Biochemist: The target is a gluconate 2-dehydrogenase subunit 3 family protein.

Target sequence: MNRRDAIKRTAILMGGTISASAMLGILNGCTADPVPADGWTPAFFSAEEGEIVKQMAERIFPKTDTPGAIDAGVHGFIDTMMAEFYQEPEKKMFREGVQRVEADAKSEYGKSFVALKPDQMDALLTKYDEEAFGENRQDGPHFWRMMKELTTLGFFTSEVGATEVLKYDPVPGDYKGCIPFEEVGVAWATS

Starting minibinder: QSPFRFFSSKFLSNIDFDEVREMVREKIEEFIEKVASKDLSPKEIKKLYIEMAKDLIEEFRERFQ

Computed backbone of the complex, before any changes:
């Protein structure tokens, strides 16, 4: 198996389903494959919790002229890590943090978090960022510290992120296939 | 030089992306070599990926806590 095939196989195995708005598919023969509309079915999160995590990740790594966290499948990575790696105290803390985000959105704006405008989302998340990293931060576990580390690592270990990381490999591989660089998303196949 | 544009997010201002990229590259290279050179089952590949992610989380906390 070559390096390109190893990356693609890993992306499929680690996958949750990519949101329909972010799905670009894996290009084949220098053309984009059609991507069906999909709904992500989380293994650990409820559907509602999963959508909140998806939007939080996108605020941390927003789409610009480069792919964002949703395009990279970061939400699927976080869900997989919760289902397969973390222990119950960490799972509980993170789930309660996600539930807190929803409760705070309703308290401050009268809306579900996913219905907020981007600047309203950022204003809310800035509160957690100040709690976790600000001058008066408390020591110990915080769900927002976990959210940022998982989002950062999930992005850099995604197919999109890993592709950029590996292009500095001192032994250039056979990775120079016909994969266009622009809007290439990461498709995490559901198991 | 960083291949990604992350500077639109205020939440990433405390992260050195060149350092993260270097940290991740070493681990991804090891992982890809194992997957490419061995006849691994899907379950074994997933286990190796999760183990790599665990090591990265620990190193990330040491550097960016």
């Amino acid at each position: 198996m070559n390096r390109r095939d190893a990356i693609k196989r890993t992306a499929i195995l680690m996958g949750g389903t990519i949101s329909a708005s972010a799905m670009l598919g894996i290009l084949n023969g220098c053309t984009a494959d059609p991507v069906p509309a999909d709904g992500w079915t989380p293994a650990f999160f409820s559907a509602e919790e999963g959508e909140i995590v998806k939007q939080m990740a996108e605020r941390i790594f927003p789409k610009t002229d480069t792919p964002g966290a949703i395009d990279a499948g970061v939400h699927g990575f976080i869900d997989t890590m919760m289902a397969e790696f973390y222990q119950e105290p960490e799972k509980k803390m993170f789930r309660e943090g996600v539930q807190r985000v929803e409760a705070d959105a309703k308290s401050e704006y009268g809306k579900s978090f996913v219905a907020l405008k981007p600047d309203q989302m950022d204003a809310l998340l800035t509160k957690y960022d100040e709690e976790a990293f600000g001058e008066n931060r408390q020591d110990g576990p915080h769900f927002w510290r976990m959210m940022k580390e998982l989002t950062t690592l999930g992005f850099f270990t995604s197919e999109v992120g890993a592709t950029e990381v590996l292009k500095y490999d001192p032994v250039p591989g056979d990775y120079k296939g016909c994969i266009p660089f622009e809007e290439v998303g990461v498709a995490w196949a559901t198991s | 030089q960083s291949p990604f544009r992350f500077f639109s997010s205020k939440f990433l201002s405390n992260i050195d992306f060149d350092e993260v990229r270097e940290m991740v590259r070493e681990k991804i290279e090891e992982f890809i070599e194992k997957v490419a050179s061995k006849d691994l089952s899907p379950k074994e590949i997933k286990k190796l990926y999760i183990e790599m992610a665990k090591d990265l989380i620990e190193e990330f906390r040491e550097r960016f806590q």

Structural biologist: Every structure and binding outcome here is computed, and none is measured.

Biochemist: The first step gives the binder valine in place of Ile28 and arginine in place of Lys54. What happens?

Structural biologist: Predicted affinity is higher, so this becomes the parent. On helix 1, the smaller valine trades target Thr157, Ala162 and Leu166 for Val160. On helix 2, arginine keeps lysine's contact with target Phe85. Neither substitution can be credited alone.

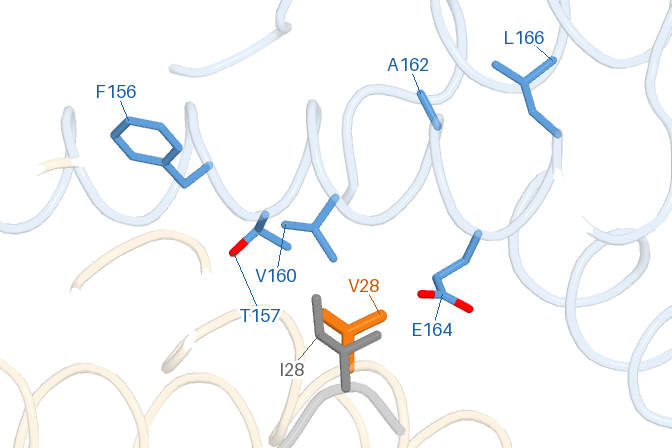
Valine in place of Ile28 near target Thr157 and Val160, with the old side chain gray, the new orange and the target blue. Dashes in these pictures mark polar contacts in a single prediction; only those that persist from model to model count as bonds in the text.

Biochemist: What about leucine in place of Phe31 and histidine in place of Tyr49?

Structural biologist: That is a far poorer predicted binder. Leucine keeps the contact with target Thr10, and histidine retains target Met14 while hydrogen-bonding to Thr10's backbone. But the binder moves, and its Arg21 loses a salt bridge to target Glu159.

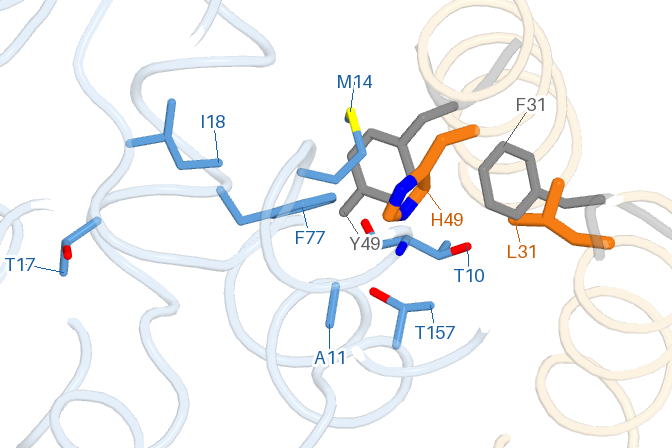
Histidine in place of Tyr49 and leucine in place of Phe31, near target Thr10 and Met14.

Biochemist: Tyrosine in place of Phe4, alanine in place of Val20 and phenylalanine in place of Val24?

Structural biologist: Together they are expected to hurt greatly. Position 4 lets go of target Glu159 and Trp188, and position 20 of target Phe156. The new phenylalanine reaches target Thr152 and Leu153, but its bulk may be what displaces the binder.

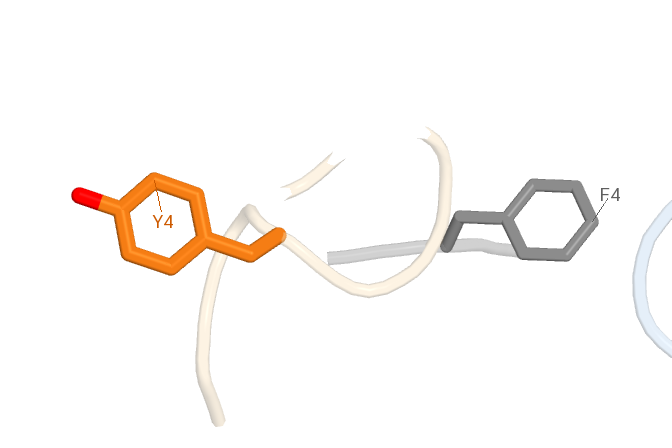
Tyrosine in place of Phe4, with the old binder laid onto the new pose and no target residue close enough to draw.

Biochemist: Histidine in place of both Asn14 and Tyr49?

Structural biologist: By the model, that is much less likely to bind. His14, in the opening loop, only grazes target Lys148. Position 49 exchanges target Met14 for Met23 as the binder resettles, and the salt bridges to target Asp65 and Glu159 disappear.

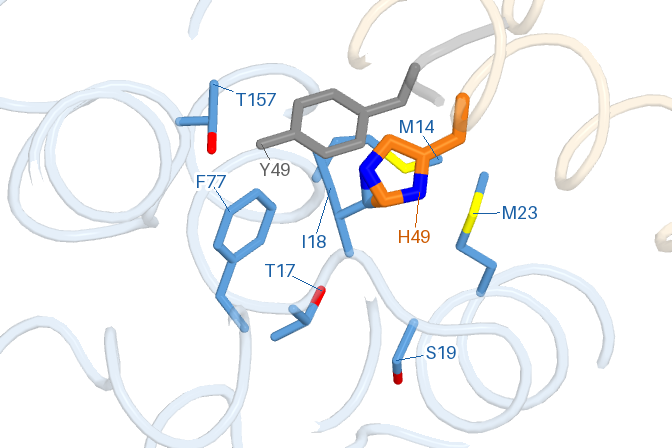
Histidine in place of Tyr49, near target Met14 and Met23.

Biochemist: Histidine in place of Asn14, with leucine in place of both Phe17 and Phe60?

Structural biologist: Predicted affinity is essentially unchanged, and the parent stays. His14 again skims target Lys148. The leucines touch less than the rings did, but Leu17 keeps target Phe156 and Leu60 keeps target Leu153. Preserving those hydrophobic contacts may suffice.

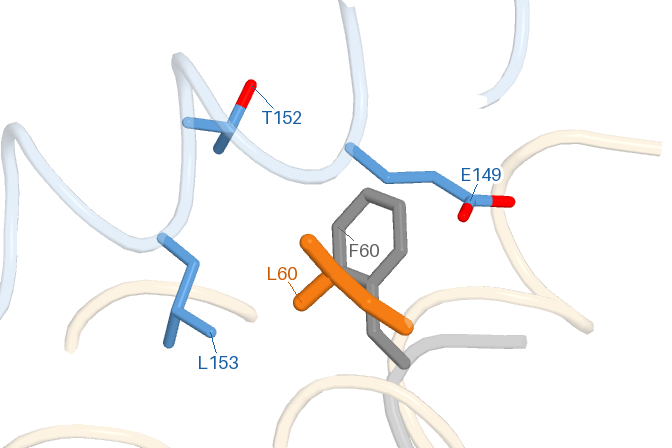
Leucine in place of Phe60, near target Glu149, Thr152 and Leu153.

Biochemist: Lysine in place of Arg25 and glycine in place of Asp39?

Structural biologist: These are expected to reduce affinity sharply. Lysine keeps the charge but leaves target Val160 as the binder repositions. Position 39 has no lasting target contact either way, though glycine might loosen the loop between the helices.

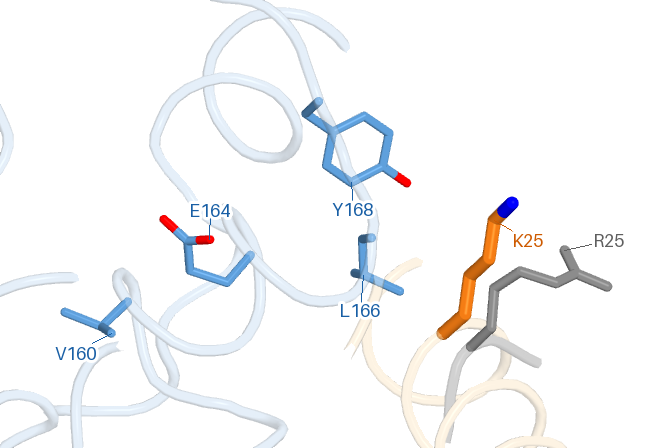
Lysine in place of Arg25, near target Val160 and Tyr168.

Biochemist: Histidine in place of Tyr49 together with leucine in place of Phe60?

Structural biologist: Predicted affinity is far lower. Leucine still meets target Thr152 and Leu153, but histidine loses target Met14 and the binder shifts. Leu60 was tolerated earlier, whereas every His49 design fares badly, suggesting that this smaller, more polar ring substitutes poorly for tyrosine.

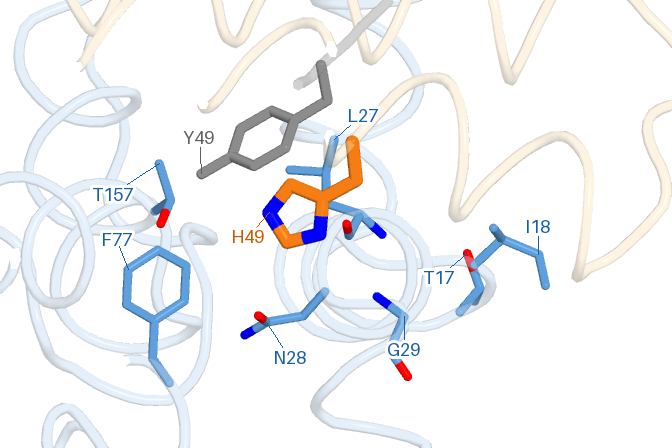
Histidine in place of Tyr49, near target Phe77 and Thr157.

Biochemist: Histidine in place of Asn14, leucine in place of Phe17 and phenylalanine in place of Ala36?

Structural biologist: This is a better predicted binder and becomes the parent. Alanine only brushed the target's N-terminal end, whereas phenylalanine lies against target Ile7, Lys8, Val165 and Tyr168. His14 contacts remain faint, and Leu17 keeps target Phe156. Those two appeared in a neutral step, so the added hydrophobic surface at 36 plausibly helps, though it is not isolated.

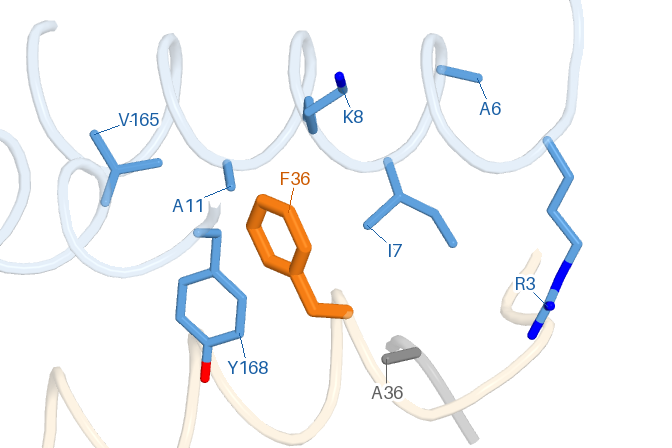
Phenylalanine in place of Ala36, near target Ile7, Lys8, Val165 and Tyr168.

Biochemist: Tyrosine in place of Ile15 and lysine in place of Arg25?

Structural biologist: The design is about as likely to bind, by the model, and is not kept. Tyrosine gains target Phe133 and Lys148 without evident benefit. Lysine holds target Val160 this time, so the earlier setback may reflect Gly39 or the different parent.

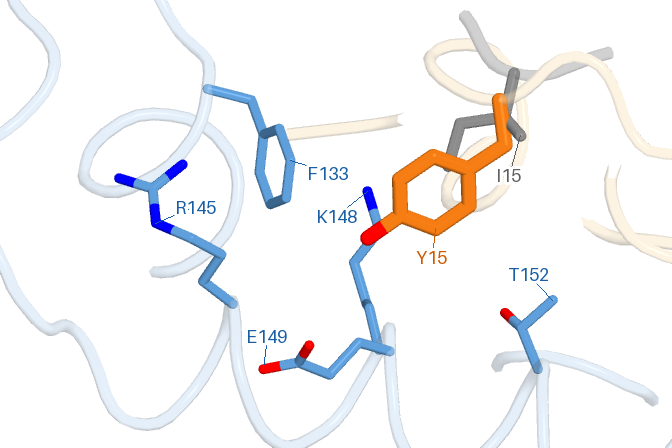
Tyrosine in place of Ile15, near target Phe133 and Lys148.

Biochemist: Threonine in place of Arg21, and tyrosine in place of both Ser37 and Ile50?

Structural biologist: That is expected to hurt badly. Tyr37 gains target Arg3 and Ile7, and Tyr50 trades target Glu84 for a patch including Phe77 and Phe85. But short, uncharged threonine loses the salt bridge to target Glu159, and the binder sits differently. The new contacts apparently cannot compensate.

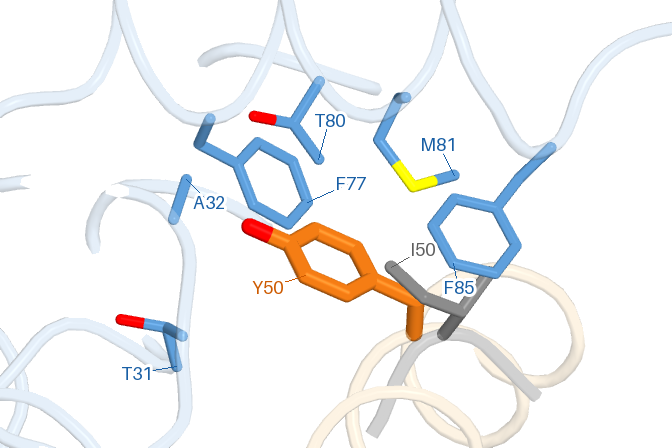
Tyrosine in place of Ile50 near target Phe77, Met81 and Phe85, with the old binder laid onto the new pose.

Biochemist: Leucine in place of Phe36 and asparagine in place of Gln65?

Structural biologist: Predicted affinity holds level, so the parent stands. Leucine touches target Arg3 and Tyr168, suggesting that position 36 need not be aromatic. At the binder's C-terminus, asparagine loses target Arg145 but preserves the hydrogen bond to target Glu149.

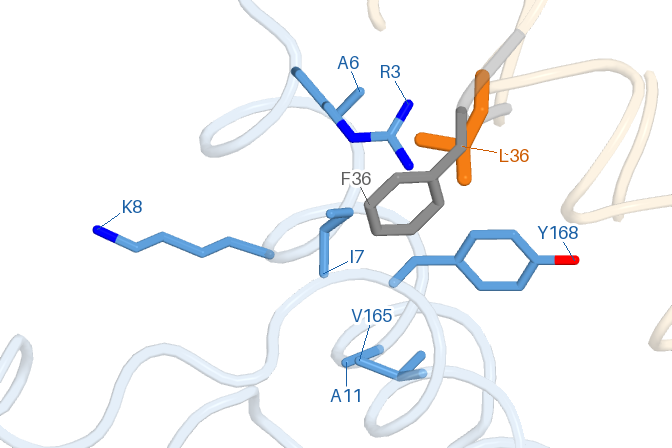
Leucine in place of Phe36, near target Arg3, Ile7 and Tyr168.

Biochemist: Tyrosine in place of Phe4 and valine in place of Tyr49?

Structural biologist: The result is a poorer predicted binder. Position 4's contact with target Glu159 fades, and valine loses target Met14 and Thr157, perhaps because it is too short. Both positions have changed in earlier losing designs, so either could be responsible.

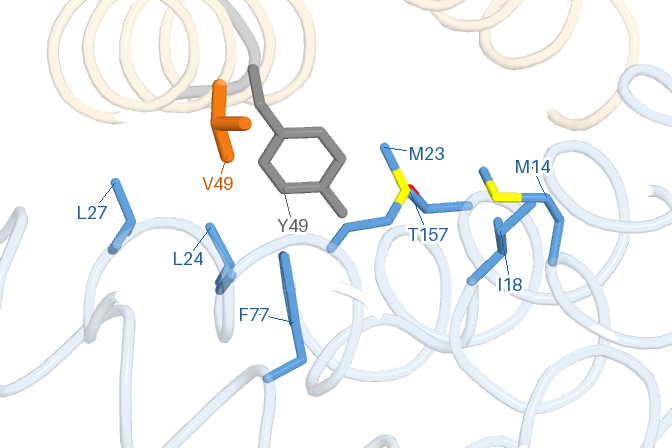
Valine in place of Tyr49, near target Met14, Met23 and Thr157.

Biochemist: Isoleucine in place of Leu17, serine in place of Glu33 and valine in place of Leu56?

Structural biologist: By the model, binding is far less likely. Ile17 still meets target Phe156, Val56 still meets target Leu153, and position 33 stays peripheral, so their contacts do not explain it. Isoleucine and valine branch at the beta carbon and may suit these helices less well than leucine.

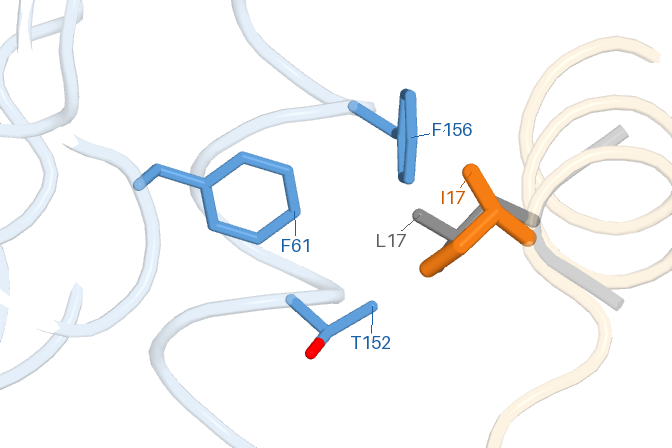
Isoleucine in place of Leu17, near target Phe61, Thr152 and Phe156.

Biochemist: Serine in place of Val20 and glutamine in place of Arg25?

Structural biologist: They are expected to reduce affinity. Glutamine keeps target Val160 and adds a hydrogen bond to target Glu164. Serine still touches target Phe156, but a small polar group probably covers that ring less well than valine.

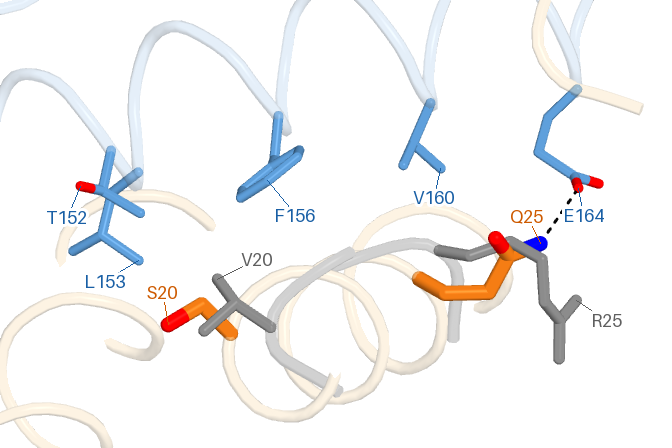
Glutamine in place of Arg25 and serine in place of Val20, near target Phe156, Val160 and Glu164.

Biochemist: Asparagine in place of Phe11, alanine in place of Arg25 and phenylalanine in place of Glu33?

Structural biologist: Predicted affinity is much lower, and the model cannot place the binder reliably. In the parent, Phe11 nestles among target Arg59, Ile60, Leu125 and Trp144, while its backbone hydrogen-bonds to target Lys148. Losing that ring is the likeliest cause, though the other substitutions may contribute.

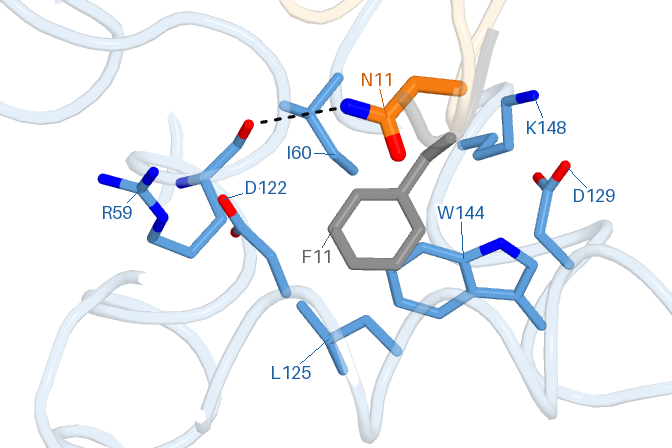
Asparagine in place of Phe11, near target Ile60, Leu125 and Trp144.

Biochemist: Which design comes out best overall?

Structural biologist: The parent from the eighth step, carrying His14, Leu17, Val28, Phe36 and Arg54. It is a far better predicted binder than the start, with a confidently modelled interface.

Final sequence: QSPFRFFSSKFLSHIDLDEVREMVREKVEEFIEKVFSKDLSPKEIKKLYIEMARDLIEEFRERFQ

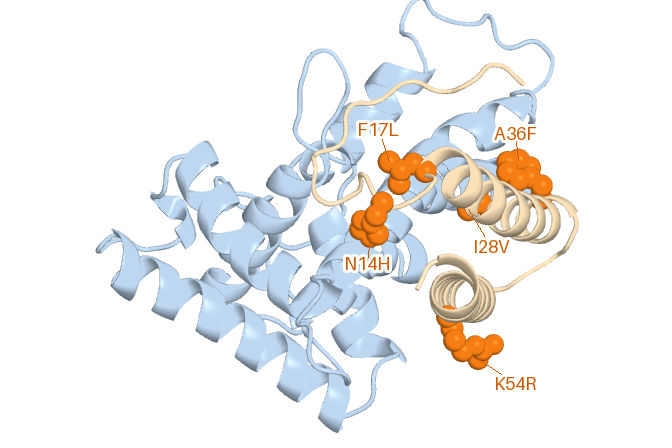
The final complex, with the target pale blue, the binder pale orange and side chains differing from the start as orange spheres.

Biochemist: What does this target want from a binder?

Structural biologist: The predictions favor an aromatic anchor at binder position 11, with neighboring Ser9 hydrogen-bonding to the target backbone. Along helix 1, they favor Leu17 and valines at 20, 24 and 28 against target Phe156 and Val160, Arg21 paired with target Glu159, and phenylalanine or leucine at 36. On helix 2, they favor Tyr49 against target Met14 and Thr157, and Leu56 and Phe60 or Leu60 against target Leu153.

They disfavor designs that shrink positions 11, 20, 21 or 49, enlarge 24, or put tyrosine at 4, glycine at 39, or beta-branched residues at 17 and 56. Every step combines substitutions, so each preference is an inference.